The target was the glucose-subfamily PTS system IIA component from Garciella nitratireducens.

Target sequence: MFFSKKELLYSPLKGMIFPITQAPDEAFSQKMIGDGICIDPEDGLVVSPVNGTVTTILPSKHAIGIQTKKGNEILVHFGMDTVSLNGEGFTQRVKTGDKVKVGDLILEVNLQKIRDKVPSLITPVVITNMEGKIIRVLKEGQVNRGEEIIEIK

Starting minibinder: MKILIKIPGPPGYDPASIKEAAEKLKERMKKFGIDVEVDFDEKTKELTPKVKDNKTGREVKHVEIVLNLNGNLILEILFK

Predicted structure:
Amino acid sequence: MFFSKKELLYSPLKGMIFPITQAPDEAFSQKMIGDGICIDPEDGLVVSPVNGTVTTILPSKHAIGIQTKKGNEILVHFGMDTVSLNGEGFTQRVKTGDKVKVGDLILEVNLQKIRDKVPSLITPVVITNMEGKIIRVLKEGQVNRGEEIIEIK
Amino acid sequence: MKILIKIPGPPGYDPASIKEAAEKLKERMKKFGIDVEVDFDEKTKELTPKVKDNKTGREVKHVEIVLNLNGNLILEILFK
Repeated sequence: MFFSKKELLYSPLKGMIFPITQAPDEAFSQKMIGDGICIDPEDGLVVSPVNGTVTTILPSKHAIGIQTKKGNEILVHFGMDTVSLNGEGFTQRVKTGDKVKVGDLILEVNLQKIRDKVPSLITPVVITNMEGKIIRVLKEGQVNRGEEIIEIK
Repeated sequence: MKILIKIPGPPGYDPASIKEAAEKLKERMKKFGIDVEVDFDEKTKELTPKVKDNKTGREVKHVEIVLNLNGNLILEILFK
């Protein structure tokens, strides 16, 4: 008999949510990085999708990883090809090691500054350590920040 | 197309352990036909990646690496 390891993820963005398999980059759409969803953002305010610890901020600040106490590793990767911006348009609001709660602001993105410099603002939100796990996607269409979007089981 | 790779590193951040983790990354990337070298500057604690796609000859547009808090090397490559 095993106890449930269920955990909820909440939307880090306001925008249109859709399946990860429709990401405009094969690394995401083929789940090479993990399983999850995409959000096409309405604005550049990014909040934490979970309670946890910030474990990863890539040097260009376009991607932030958070680990929950249950050990799930969540990556929010803002846009496509955004590593090429070298941090332009991204303002981190947290540091590696910070503890965060669902809804805490973690990143601000100046969409006007970056929209024409990258092929897409579509933002994968993925669990990077899916071994032995499955997800259930809880939403489609429009989401607000802090709405339940994924159940990890 | 991009590649985002996570590879376990040793606990701690001593230079020898980082070098060993970088060598493991190099070996893992060889199966994709990608030659990766990672320089570690012991004074600044900076990691500097250098990447070449030997399989396809694609030009590398951008590359970043970070050692995250869990001790994993996270590498992102953007090809032209």

All structures and binding outcomes here were predicted by computation, and none was checked by experiment.

The first mutant combined L4A, I65L, N68E and E76D, and was a far poorer predicted binder than the starting design, which remained the template for further mutation. It could not be placed reliably on the target. In the template, binder Leu4 had rested against target Ile33, while binder Asn68 hydrogen-bonded to target Thr56 and binder Glu76 to target His62 and His77. Shortening Leu4 and Glu76 may have put their partners out of reach.

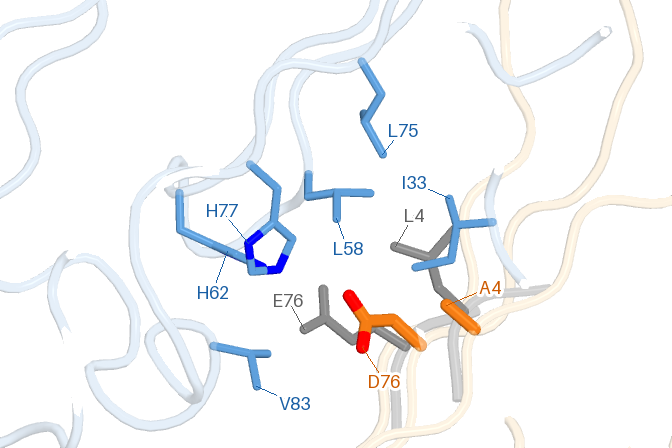
E76D and L4A near target Ile33, His62 and His77, with old side chains gray, new ones orange and target residues blue. Dashes in these pictures mark polar contacts in a single prediction; the text goes by what most predictions agree on, which may be fewer bonds.

With I74M and E76N, the modelled interaction got much weaker. On the binder's fifth strand, Met74 touched target Thr56 instead of Leu58, and Asn76 kept the hydrogen bond to target His62 but lost the one to His77. Asparagine is shorter than glutamate and uncharged, so it was probably less able to bridge the histidines.

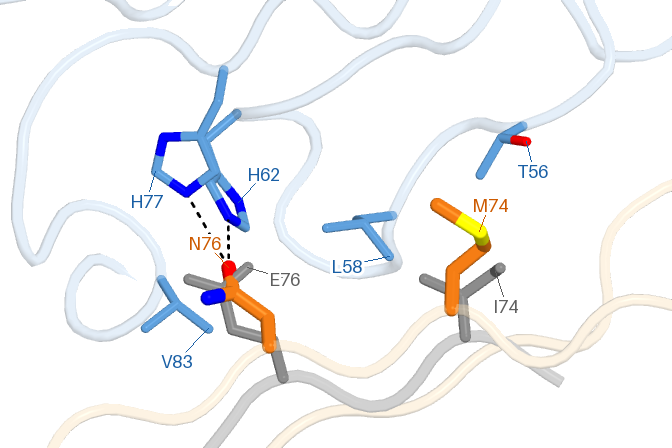
E76N and I74M beside target Thr56, Leu58, His62 and His77.

L4I and K6L, both on the first strand, gave a better predicted binder, which became the template. Binder Ile4 kept the contact with target Ile33 and also reached Leu75 and His77. Binder Leu6 gave up the lysine's salt bridge to target Glu73 and hydrogen bond to Thr128, lying against Thr128 instead. Better nonpolar packing seemed to outweigh those polar bonds, though neither mutation was tested alone.

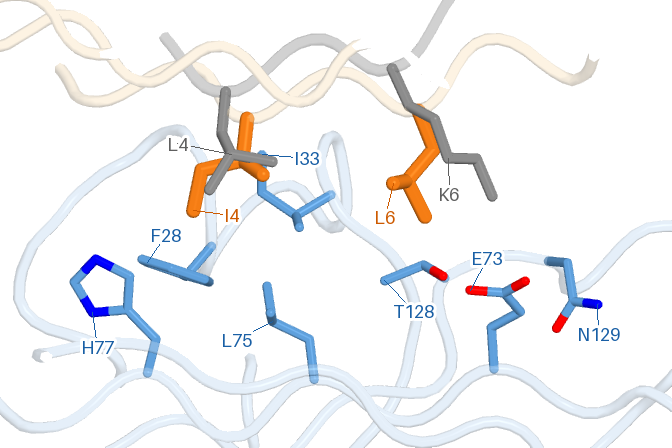
L4I and K6L with target Ile33, Glu73, Leu75, His77 and Thr128.

The predicted effect of L69K with E76D was strongly negative. Binder Lys69 preserved the loop's backbone hydrogen bond to target Thr55, but touched Gly97 in place of Thr96. Binder Asp76 held target His62 and lost His77, just as asparagine had. Since aspartate kept the negative charge, the glutamate's length appeared to matter.

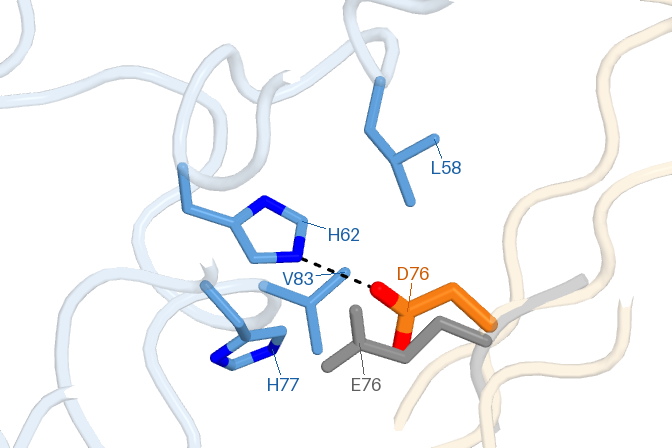
E76D among target Leu58, His62, His77 and Val83.

E64Y, E76N and L78I made a much poorer predicted binder, with no dependable bound structure. Binder Glu64, on the fourth strand, had hydrogen-bonded to both the side chain and backbone of target Ser60 while lying against Pro59 and Val83. A bulky tyrosine was unlikely to reproduce that fit, although the simultaneous loss of Glu76 obscured its role.

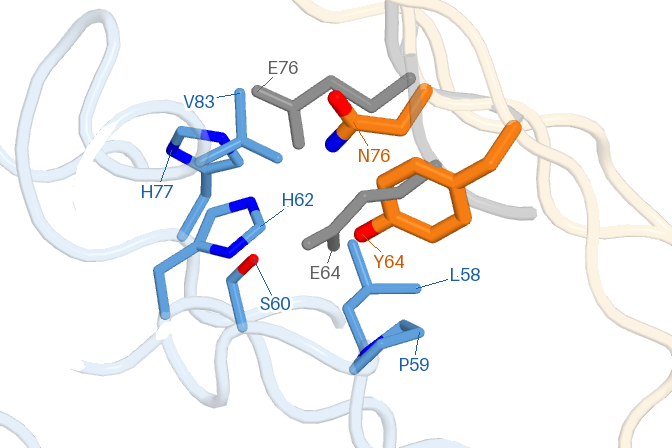
E64Y and E76N near target Pro59, Ser60, His62 and His77.

The modelled interaction also weakened greatly with E64D, I74L, E76Y and L78F, and the binder's position became uncertain. Aspartate may have been too short to bond with target Ser60, while tyrosine put a large ring where a carboxylate had met the target's histidines.

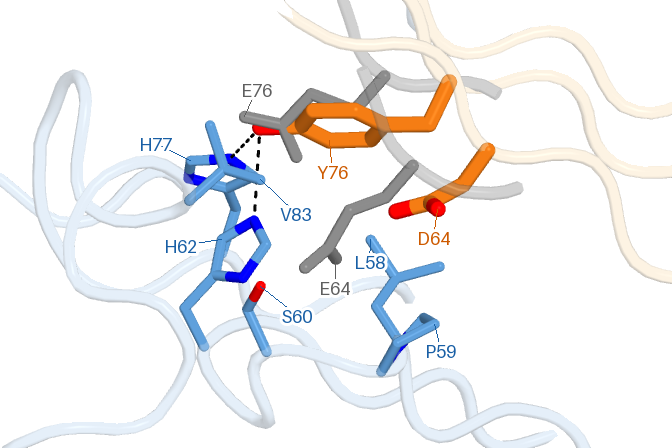
E76Y and E64D with target Ser60, His62, His77 and Val83.

For L6M, I74L and E76K, the predicted effect was severely negative, and again no trustworthy complex emerged. The first two mutations kept nonpolar side chains at positions facing target Thr128, Thr56 and Leu58. The charge reversal was the likelier problem, because lysine cannot accept hydrogen bonds from histidines as glutamate can.

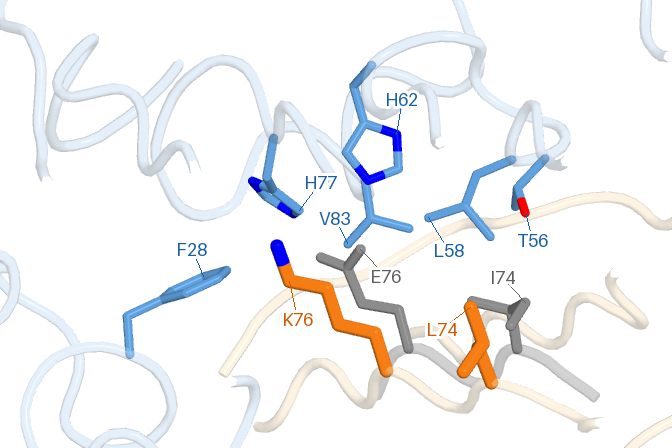
E76K and I74L laid onto the template's pose, near target Thr56, Leu58, His62 and His77.

A mutant carrying R28I, F32L, N68D and E76S was a far poorer predicted binder. Binder position 28 stayed clear of the target, Leu32 still met target Met32, and Asp68 still bonded to target Thr56. The conspicuous loss was at binder Ser76, which only grazed its surroundings and bonded to neither histidine.

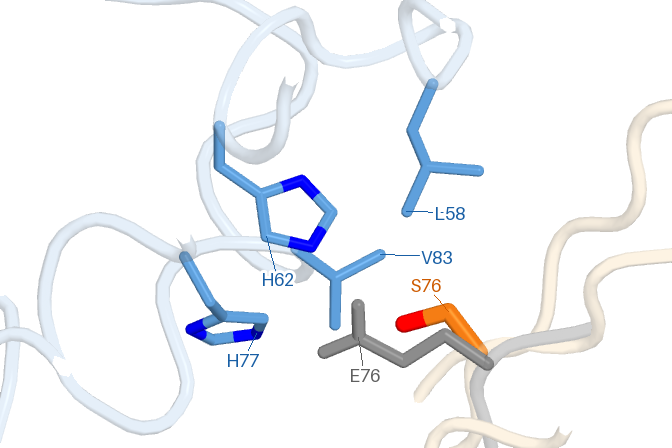
E76S beside target Leu58, His62, His77 and Val83.

K2H, I7V, F32Q and H62A left the modelled interaction essentially unchanged, and the template was kept. Binder His2 hydrogen-bonded to target Asp25 but lacked the lysine's salt bridge to Asp81. Binder Gln32 lost touch with target Met32, and Val7 made no lasting contact. Binder Ala62 met target Val83 and Ser84 as the histidine had, suggesting that a small side chain sufficed there.

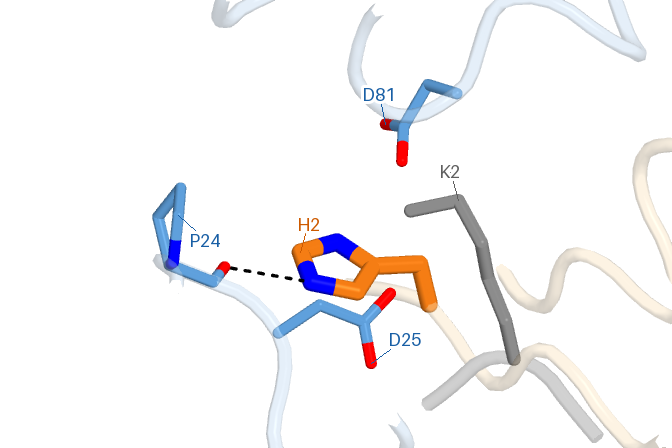
K2H near target Pro24, Asp25 and Asp81, with the old binder laid onto the new pose.

Combining E64Y, N68S and E76F had a large negative predicted effect, leaving no credible binding mode. Aromatic rings replaced both glutamates, presumably sacrificing the hydrogen bonds to target Ser60, His62 and His77 while crowding those sites.

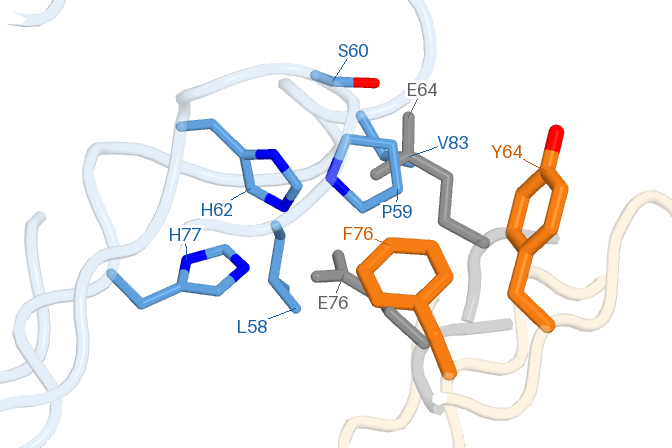
E76F and E64Y with target Ser60, His62, His77 and Val83.

With K2H, P8K and N68T, the modelled interaction got stronger, and this mutant became the template. Binder Pro8 had made no lasting contact, whereas Lys8 formed a salt bridge from its loop to target Glu73, the partner relinquished with K6L. Binder Thr68 traded a hydrogen bond to target Thr56 for packing against both Thr55 and Thr56. Binder His2 bonded to target Asp25 and touched Phe28. Because K2H had also appeared in a neutral mutant, the other mutations were the more plausible sources of the gain.

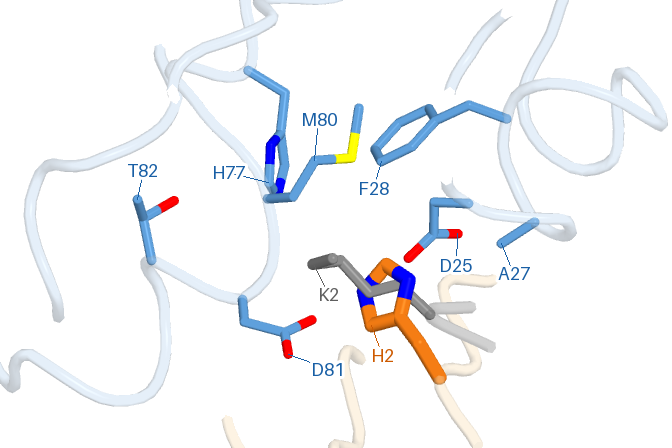
K2H with target Asp25, Phe28, His77, Met80 and Asp81.

E20A, K50R, H62A and N72D produced a better predicted binder and were carried forward into the template. Binder positions 20 and 50 lay outside the interface. Binder Ala62 stayed against target Val83 and Ser84 without the histidine's hydrogen bond to the Ser84 backbone, and neighbouring Lys61 now reached Ser84. Binder Asp72 replaced a hydrogen bond to target Glu73 with a nearby like charge, normally a drawback. The contacts did not readily explain the improvement.

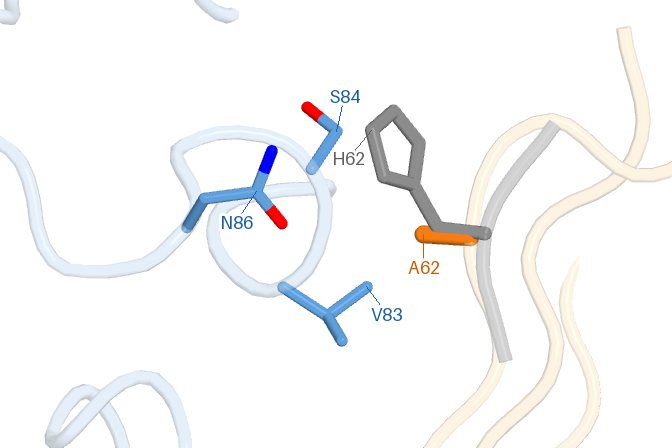
H62A beside target Val83, Ser84 and Asn86.

The predicted effect of F32M, E64L and D72H was sharply negative, and the binder found no reliable placement. Here binder Glu76 was intact, so its presence alone was not enough. Leucine at binder position 64 could offer nonpolar contact but no side-chain hydrogen bonds to target Ser60, making it the leading suspect.

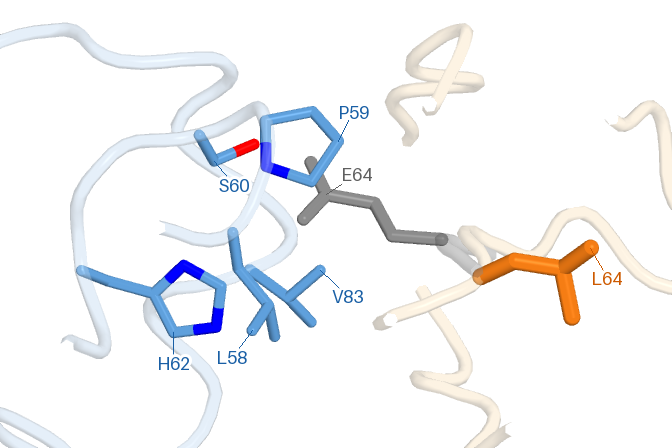
E64L laid onto the template's pose, near target Pro59, Ser60 and Val83.

L6V, K61E and D72N made the modelled interaction much weaker. The shorter binder Val6 only brushed target Thr128, and binder Glu61 scarcely reached target Ser84. Binder His2 also lost target Phe28, and Glu76 no longer packed closely with target His77. Binder Asn72 regained its hydrogen bond to target Glu73, but this apparently could not offset the looser fit.

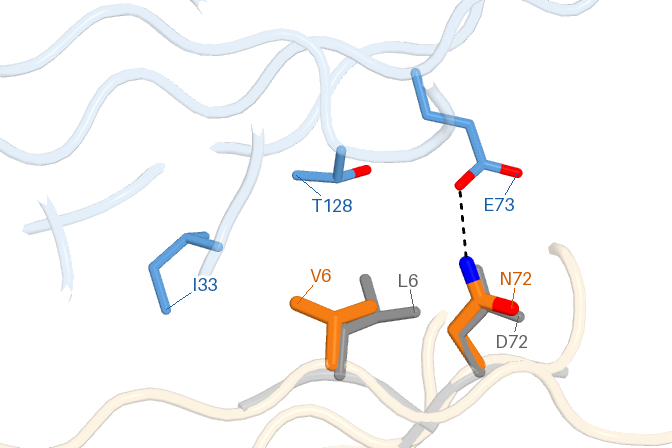
L6V and D72N with target Ile33, Glu73 and Thr128.

The mutant with H2W, E64L and L69Y was a far poorer predicted binder whose bound arrangement was unresolved. It again removed the carboxylate facing target Ser60. It also placed large rings where binder His2 had met target Asp25, Ala27 and Phe28, and where binder Leu69 had met target Thr55 and Thr96, so crowding may have contributed.

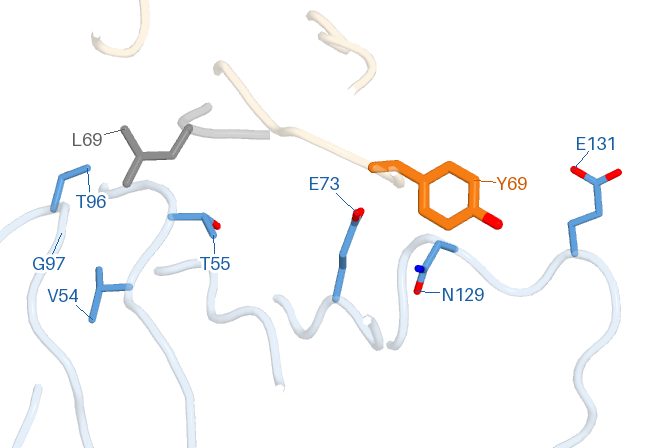
L69Y laid onto the template's pose, near target Thr55, Thr96 and Gly97.

Although chemically conservative, I3M, I4V and I5L had a negative predicted effect. Binder positions 3 and 5 had little contact before or after. Binder Val4 kept target Ile33 but lost Phe28, which Ile4 had been touching in this template, and binder Phe32 parted from target Met32. Valine may have been too small to fill this hydrophobic patch.

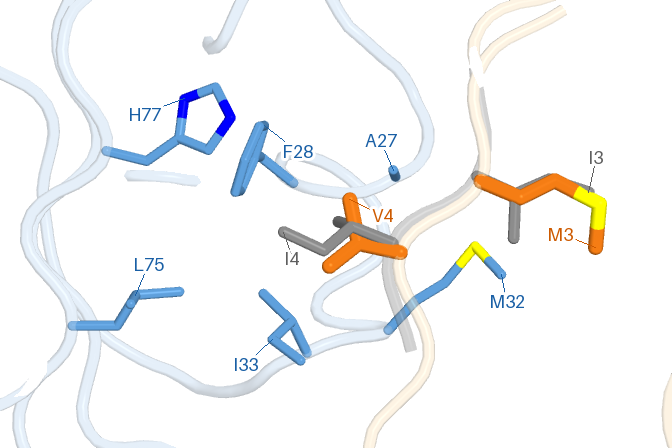
I4V and I3M with target Ala27, Phe28, Met32 and Ile33.

T68L, N70W and E76R weakened the modelled interaction drastically, and no convincing complex formed. Binder Thr68 had fitted against target Thr55 and Thr56, and binder Asn70 had hydrogen-bonded to target Glu73. Both became bulkier, while arginine put a positive hydrogen-bond donor at a histidine site that seemed to need an acceptor.

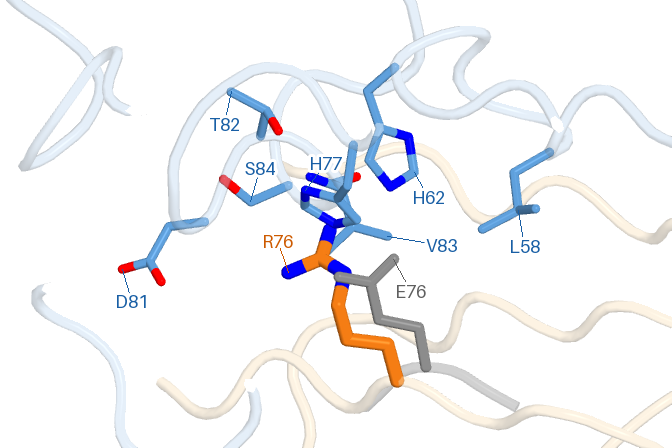
E76R laid onto the template's pose, near target His62, His77, Asp81 and Val83.

K8H, F32S, L69I and L78F yielded a poorer predicted binder. Binder His8 exchanged the salt bridge to target Glu73 for a hydrogen bond to the Thr128 backbone, and binder Ser32 lost target Met32. Binder Phe78 touched target Ser84 instead of Val83, whereas Ile69 reproduced the leucine's contacts. The lost salt bridge and hydrophobic packing could both have contributed.

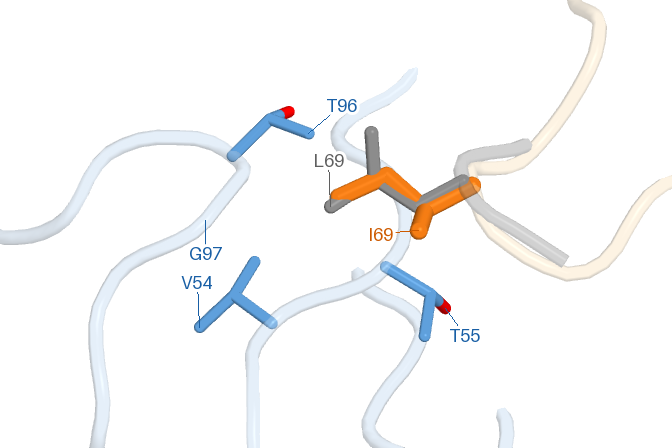
L69I beside target Val54, Thr55, Thr96 and Gly97.

The best design was therefore the template carrying K2H, L4I, K6L, P8K, E20A, K50R, H62A, N68T and N72D. It was a far better predicted binder than the starting design, with a confidently modelled interface.

Final sequence: MHIIILIKGPPGYDPASIKAAAEKLKERMKKFGIDVEVDFDEKTKELTPRVKDNKTGREVKAVEIVLTLNGDLILEILFK

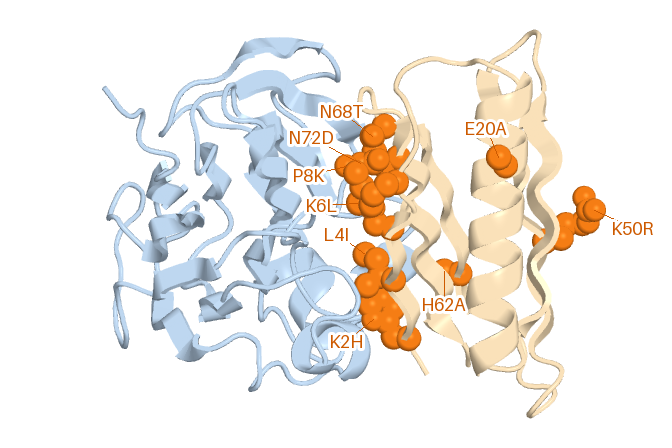
The final complex, with the target pale blue, the binder pale orange and side chains that differ from the start as orange spheres.

Above all, the predictions favored glutamates at binder position 76, bridging target His62 and His77, and position 64, bonding to target Ser60. Every mutant that replaced either was a far poorer predicted binder, although each carried other mutations too.

Around these, the predictions favored well-fitting nonpolar side chains on the binder: Ile4 against target Phe28 and Ile33, Leu6 against Thr128, Val66 against Leu58, and Leu78 against Asp81 and Val83. At the edges, they favored binder His2 at target Asp25, Lys8 paired with Glu73, a small Ala62 beside Val83 and Ser84, and Thr68 and Leu69 along Thr55, with the loop's backbone hydrogen bond intact. The changes to avoid, as far as these combined mutations showed, were shortening either glutamate, replacing it with a nonpolar or aromatic residue, putting a positive charge at position 76, and trimming positions 4 or 6 to valine.